The starting design is a nanobody modelled against an MliC family protein from Paraglaciecola, sitting mainly on the target's strands through its CDR2 and CDR3 loops. All structures and outcomes here are computed predictions, unconfirmed by measurement.

Target: MFRFHKKYILLIVSMVLTACGQSTEMTSEQEYYEVTYDCERGQPILVHFYKEQELAELIREGQVTELKQEPSASGYYYTNMKVSIRGKGNELTLEIGRMAAITCRAR

Starting binder: EVQLVESGGGLVQPGGSLRLSCAASGRTFSDDSLAWFRQAPGQEREFVAGITRTGNVKLYADSVRGRFTNSRDNSKNTLYLQMNSLRAEDTAVYYCAADTKGSSGRLNEGDFYDYWGQGTLVTVSS

A model of the two together, with the target as the first chain:
């Protein structure tokens, strides 16, 4: 299960259109998806995916890790070279250093 | 040259409050992940509070959760730490830190941050 979040950056543009003369307030949105995963080992993890910014925020065991998107043949891949998440559908694979991969599934 | 300058430290009684500020010069904070760390005498520097460059995730050490609030004001290029319900164990030098490289890494690790302030002393005592 995941929740869609929009972050509004309020950009107040005092725009007067010639035809109707109305002021329009423009809002810029920063879209991200929040997904909680249950993992075969360890505590649940929470991930924020920022598709347009090509980054993810991994929240795990009281830590926040920022990860950058990298090319992947299938699904997504976010990494900082020591910690990575890969996934497609409801499955996420977490890798930390040289430890055995951890399979996690979206709640 | 990028410089971070903390202010707002001082002497306060237990149960009191302080607000720390960290002002940046030479760079705009708006795309940086930011944090507060502290170091008590004879102890290792420890993470206190962090905020991601997106502004969407704030992280607090368990010892301060519910008492401290981290915030940023990008229009003033300033990071704040509101400290309430202060205790003797909060006595430390408090440091502001920034990741300016757009790095990937853990917000609660000191090595994530490439710029540090000089610190401001907070003393909680009767």
């Amino acid at each position: 299960m995941f929740r869609f979040h929009k972050k509004y950056i309020l950009l107040i543009v005092s725009m007067v259109l010639t035809a109707c003369g109305q002021s329009t307030e423009m809002t810029s949105e920063q879209e991200y998806y929040e997904v909680t995963y249950d993992c075969e080992r360890g505590q649940p993890i929470l991930v924020h995916f920022y598709k347009e910014q090509e980054l993810a925020e991994l929240i795990r065991e009281g830590q926040v890790t920022e990860l950058k998107q990298e090319p992947s043949a299938s699904g997504y891949y976010y990494t900082n070279m020591k910690v990575s998440i890969r996934g497609k559908g409801n499955e996420l694979t977490l890798e930390i250093g040289r430890m055995a991969a951890i399979t996690c599934r979206a709640r | 040259e990028v410089q971070l300058v903390e202010s707002g430290g001082g002497l306060v009684q237990p149960g009191g409050s302080l607000r720390l500020s960290c002002a940046a010069s030479g760079r705009t904070f708006s795309d940086d992940s930011l944090a507060w760390f502290r170091q008590a005498p004879g102890q290792e520097r420890e993470f206190v509070a962090g905020i991601t460059r997106t502004g969407n995730v704030k992280l607090y050490a368990d010892s301060v959760r519910g008492r401290f609030t981290n915030s940023r004001d990008n229009s003033k290029n300033t990071l704040y730490l509101q400290m309430n319900s202060l205790r003797a164990e909060d006595t430390a030098v408090y440091y502001c830190a920034a990741d300016t490289k757009g790095s990937s890494g853990r917000l609660n690790e000191g090595d994530f941050y490439d710029y540090w302030g000089q610190g401001t002393l907070v003393t909680v005592s009767s």

Numbering runs sequentially along each chain, without an antibody scheme. In CDR2, binder Thr52 and Thr54 hydrogen-bond to target Glu57, and binder Arg53 forms a salt bridge with target Glu66. In CDR3, binder Gly105 and Leu107 pair backbone to backbone with target Glu66 and Val64. Mutations are always in the binder, and each variant is compared with the parent, the best design so far, replacing it only if better.

What is the net effect of Val57Lys on binding?

Result: A predicted net loss. The CDR2 valine rests against target Glu57, Ile59 and Val64, while the variant cannot be placed reliably. Lysine could pair with the glutamate, but its charge probably suits the two hydrophobic neighbours poorly.

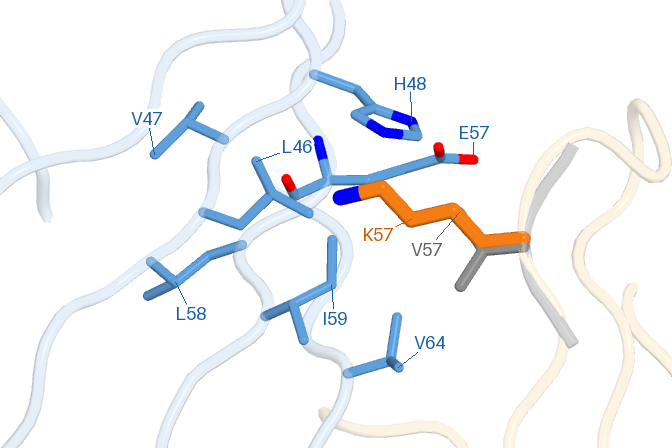
Val57Lys overlaid on the parent's pose near target Glu57, Ile59 and Val64, with the old side chain gray, the new one orange and target residues blue. In every panel, a dashed line is a polar contact in that particular model; some don't hold up in repeat predictions, and the text doesn't count them.

Would Gly102Lys + Arg106Thr be preferred over the parent?

Result: Yes, it is predicted to bind better. In CDR3, Thr106 keeps contact with target Gln63 but hydrogen-bonds to target Thr65 instead. Lys102 only grazes target Lys68, losing glycine's backbone hydrogen bond. Binder Thr52 and Arg53 gain contacts with target Glu66, while binder Asn56 and Leu59 lose theirs with target Tyr32 and Gln63. A short, branched threonine may suit pairing along a strand, but neither mutation can be credited alone. Both carry forward.

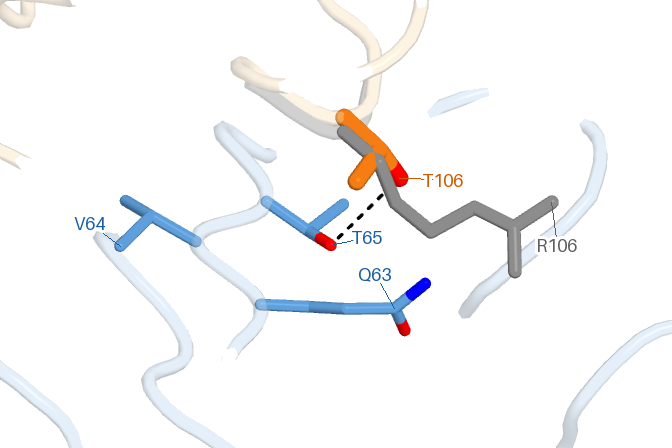
Arg106Thr beside target Gln63, Val64 and Thr65.

Does Ser103Asn improve or worsen binding?

Result: Neither; it looks about neutral in the model. The longer CDR3 side chain leans on target Lys68, which serine only brushes, and binder Leu59 picks up target Gly62 and Gln63. The extra contact brings no clear benefit, so the parent stays.

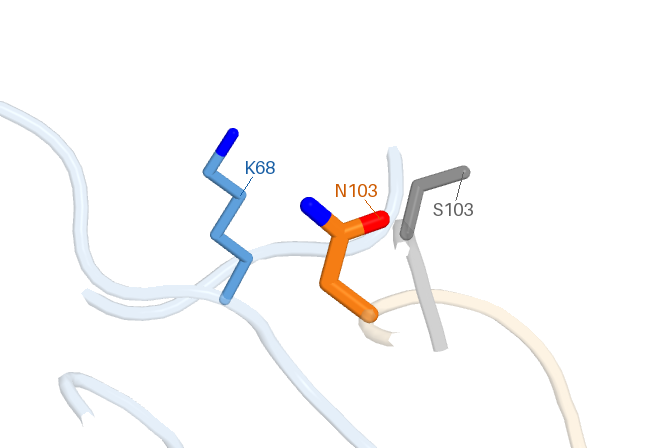
Ser103Asn near target Lys68, with the parent overlaid on the variant's pose.

If you tried Leu107Trp, what would you anticipate?

Result: A steep predicted decline. Leu107 meets target Val64 through both backbone hydrogen bonding and side-chain packing. With tryptophan, no dependable complex emerges, perhaps because the bulky ring pushes the paired backbones apart.

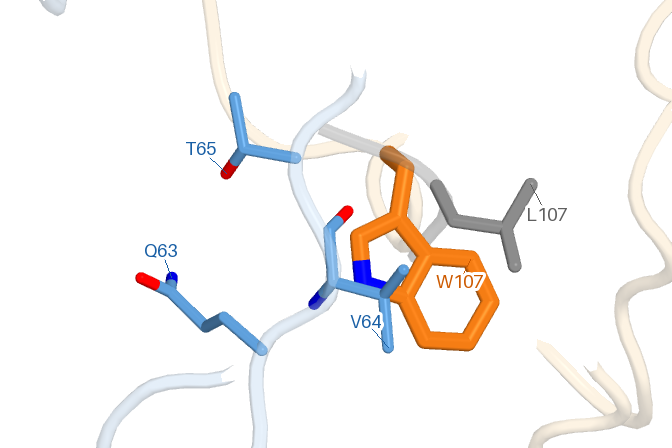
Leu107Trp overlaid on the parent's pose beside target Gln63, Val64 and Thr65.

Is Arg53Asn + Ser104His a good or bad idea for binding?

Result: Predicted binding drops sharply, and the pose becomes uncertain. Neutral asparagine cannot reproduce Arg53's salt bridge to target Glu66. Histidine adds a ring where Ser104 skims target Glu66, Leu67, Lys68 and Asn80. Either change could be responsible.

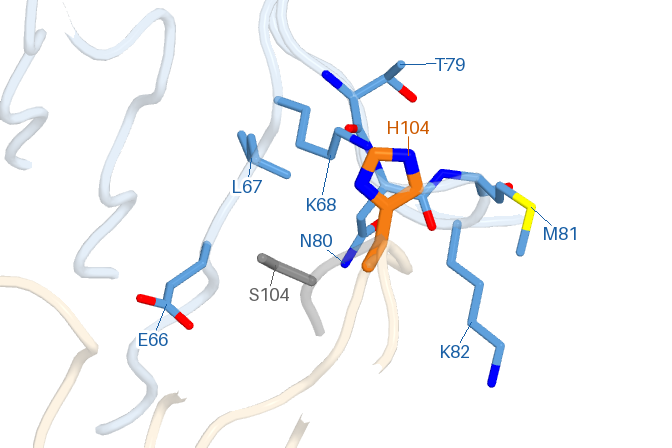
Ser104His overlaid on the parent's pose near target Glu66, Leu67, Lys68 and Asn80.

Assume Gly105Arg is introduced. Is binding predicted to drop?

Result: Yes, by a wide margin. Gly105 hydrogen-bonds to the backbone of target Glu66, and the variant finds no convincing fit. Having no side chain probably lets glycine approach the strand or bend the loop in a way arginine cannot.

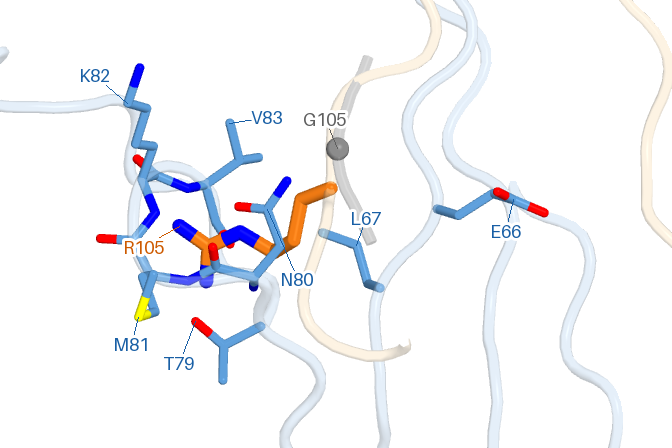
Gly105Arg overlaid on the parent's pose near target Glu66, Leu67 and Asn80.

What is the net effect of Ser104Asn?

Result: A large predicted loss, with no trustworthy pose. Serine's light contacts around target Lys68 and Asn80 do not explain this. Since the histidine variant also fares badly, there may be room only for a small residue.

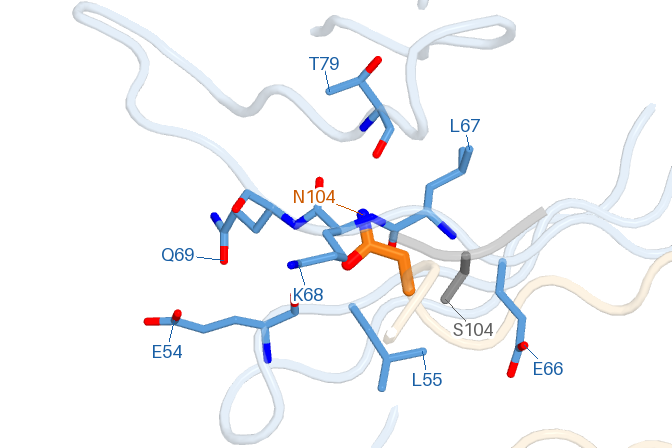
Ser104Asn overlaid on the parent's pose near target Glu66, Leu67 and Lys68.

Would Val57Asn + Leu107Asn be preferred over the parent?

Result: No, the parent is predicted to bind far better. Both original residues lie against target Val64, and Val57 also covers target Ile59. Polar amides are likely poor partners for this greasy patch, though the variant's position is unresolved and the two effects cannot be separated.

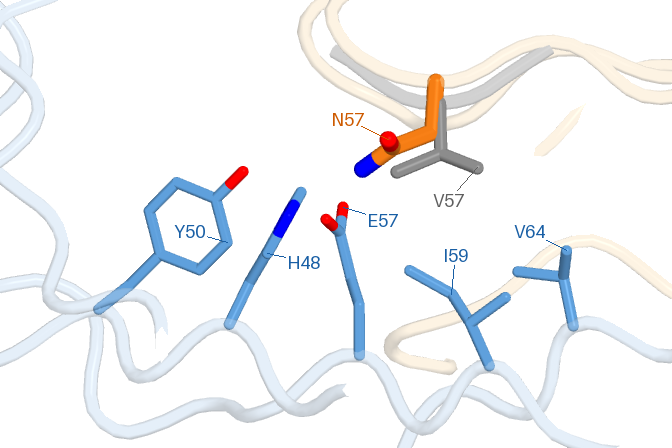
Val57Asn overlaid on the parent's pose near target Glu57, Ile59 and Val64.

Does Gly55Phe improve or worsen binding?

Result: It worsens predicted binding greatly. Binder Gly55 has no lasting target contact, so contacts do not explain why the modelled complex becomes unreliable. Glycine may permit the CDR2 turn that positions binder Thr54 and Asn56.

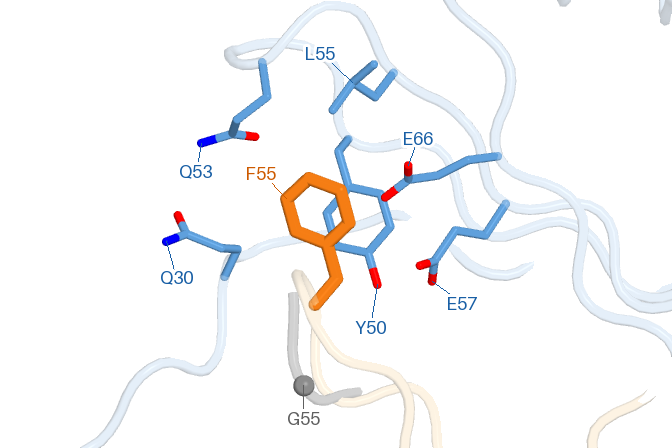
Gly55Phe with target Gln30, Tyr50 and Glu57.

If you tried Lys102Glu, what would you anticipate?

Result: A large decline in the prediction. Binder Lys102 only grazes target Lys68, and an opposite charge might seem an attractive replacement. Yet the variant has no well-defined placement, and the contacts leave this unexplained.

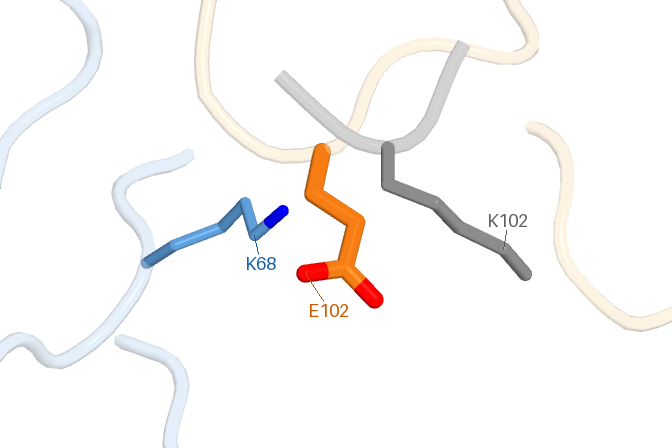
Lys102Glu overlaid on the parent's pose near target Lys68.

Is Thr52Asn + Arg53Glu a good or bad idea for binding?

Result: Expected affinity falls steeply, with no settled pose. Thr52 hydrogen-bonds to target Glu57, and Arg53 pairs with target Glu66. A negative charge facing this acidic surface is a plausible cause, although reshaping position 52 may also matter.

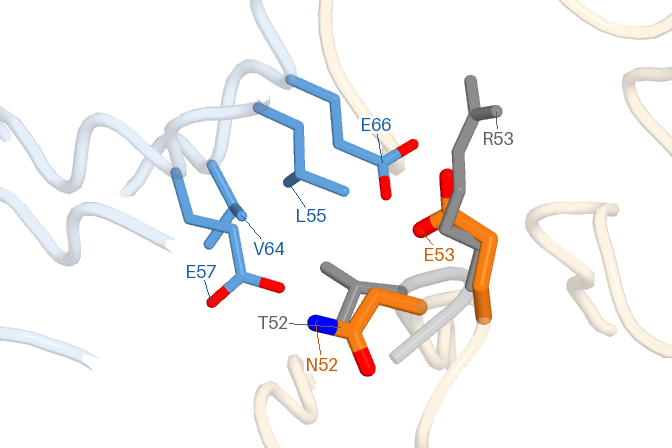
Thr52Asn + Arg53Glu overlaid on the parent's pose near target Glu57 and Glu66.

Assume Thr106Leu + Leu107Tyr is introduced. Is binding predicted to drop?

Result: Yes, severely, and the fit becomes doubtful. Leucine lacks the hydroxyl with which Thr106 can hydrogen-bond to target Thr65. Tyrosine, like tryptophan earlier, may be too bulky beside target Val64. Their separate contributions are unknown.

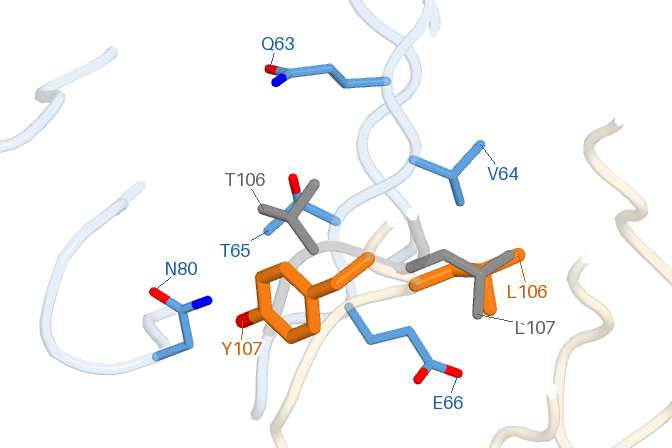
Thr106Leu + Leu107Tyr overlaid on the parent's pose along target Gln63, Val64 and Thr65.

What is the net effect of Thr54His + Ser103Arg?

Result: A heavy predicted loss, without a credible complex. Thr54 nestles against target Tyr50, Leu55 and Glu57, hydrogen-bonding to the last, and histidine may not fit there. Arg103 could also be repelled by target Lys68, which tolerates a neutral asparagine nearby.

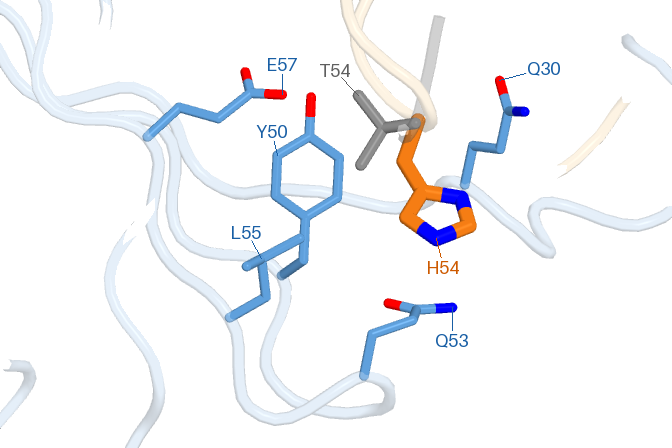
Thr54His with target Tyr50, Leu55 and Glu57.

Would Ser33Gly + Gly105Arg be preferred over the parent?

Result: No, the model strongly favors the parent and cannot seat the variant with certainty. Both positions hydrogen-bond to target Glu66, Ser33 from CDR1 and Gly105 through its backbone. Gly105Arg alone already causes a large predicted loss, so this reveals little about Ser33.

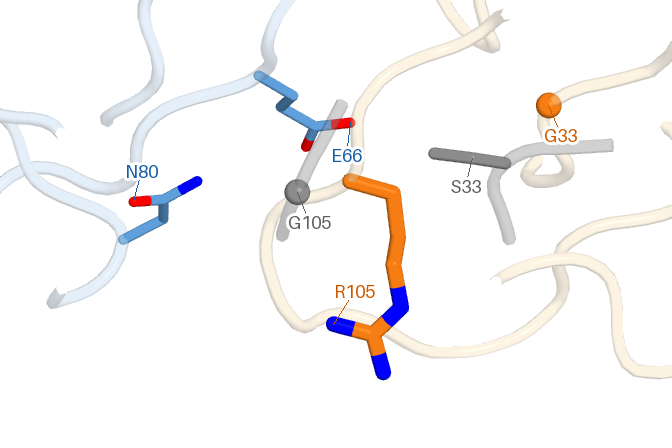
Gly105Arg + Ser33Gly with target Glu66 and Asn80.

Does Leu59Phe improve or worsen binding?

Result: It improves predicted binding greatly. Like leucine, the CDR2 phenylalanine lies against target Val64, but its broad ring may cover that hydrophobic surface better. Binder Asn108 now hydrogen-bonds to the backbone of target Gly62 and touches target Gln63, and binder Asn56 regains target Tyr32. Binder Ser33, Thr52 and Arg53 give up some contact with target Glu66, though the salt bridge survives. Phe59 carries forward.

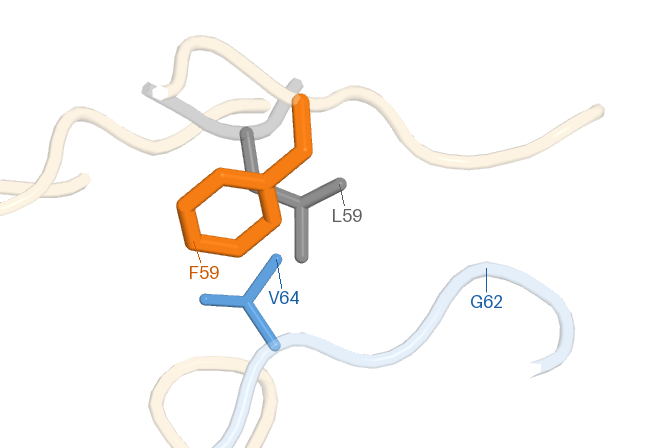
Leu59Phe beside target Gly62 and Val64.

If you tried Asn56Thr + Asn108Arg, what would you anticipate?

Result: A sharp predicted decline, with an uncertain pose. Asn56 touches target Tyr32 and hydrogen-bonds to target Tyr50, while Asn108 hydrogen-bonds to the backbone of target Gly62 and Val64. Threonine may be too short and arginine too long to reproduce these contacts, but neither is tested alone.

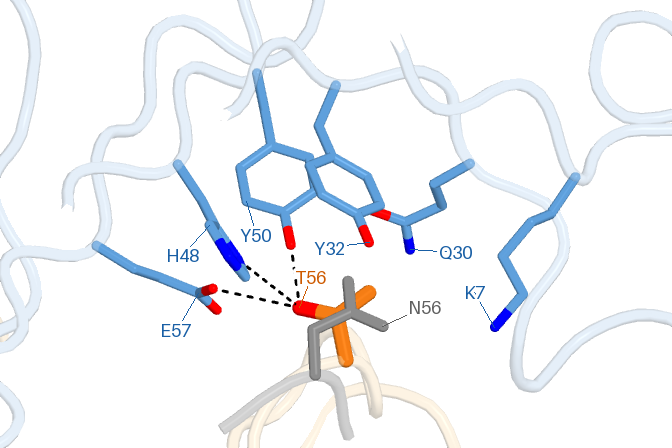
Asn56Thr overlaid on the parent's pose near target Tyr32 and Tyr50.

Is Asn56Pro a good or bad idea for binding?

Result: Modelled binding drops substantially. Proline still touches target Tyr32 but loses the hydrogen bond to target Tyr50. Binder Thr52 also loses its hydrogen bond to target Glu57, and binder Arg53 and Val57 lose packing against target Glu66 and Val64. The rigid ring probably distorts CDR2.

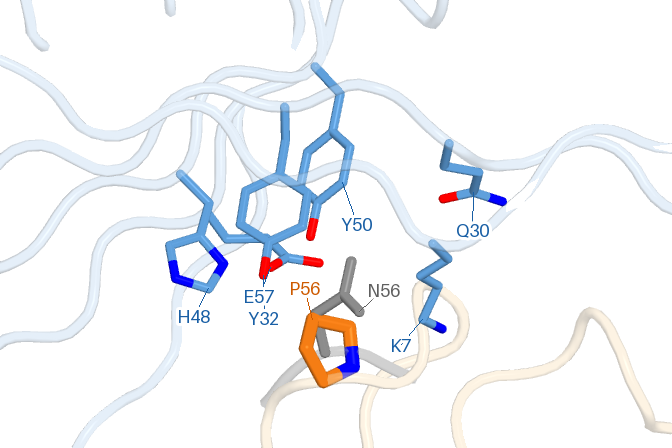
Asn56Pro near target Tyr32, Tyr50 and Glu57.

The best design overall carries Leu59Phe + Gly102Lys + Arg106Thr. It is predicted to bind far better than the start, with a confidently modelled interface.

Final binder: EVQLVESGGGLVQPGGSLRLSCAASGRTFSDDSLAWFRQAPGQEREFVAGITRTGNVKFYADSVRGRFTNSRDNSKNTLYLQMNSLRAEDTAVYYCAADTKKSSGTLNEGDFYDYWGQGTLVTVSS

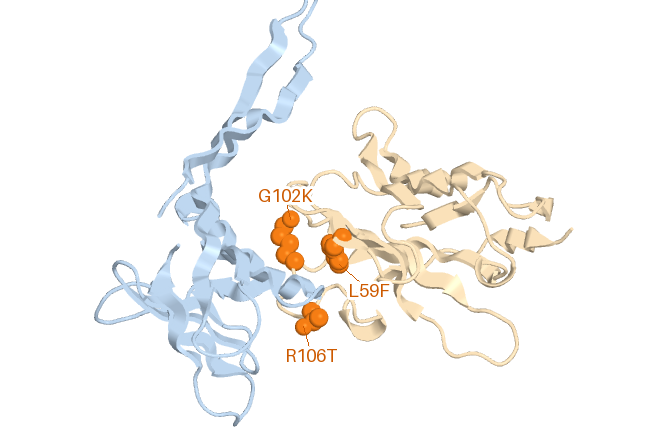
The final complex, with the target pale blue, the binder pale orange and side chains differing from the start as orange spheres.

The predictions favor hydrophobic cover around target Val64, supplied by binder Val57, Phe59 and Leu107. An aromatic ring suits position 59, whereas variants with aromatics at 107, or polar or charged residues at 57, fare worse. CDR3 appears to need close pairing with the target strand, using small residues at 104 and 105, with Thr106 and Asn108 adding hydrogen bonds.

On the polar side, the predictions favor binder Arg53 opposite target Glu66, compact hydroxyl-bearing Thr52 and Thr54 at target Glu57, and Asn56 at target Tyr50, although several of these are changed only in pairs. They argue against bulk at binder positions 55, 104 and 105, proline at 56, and glutamate at 102 or, less certainly, 53.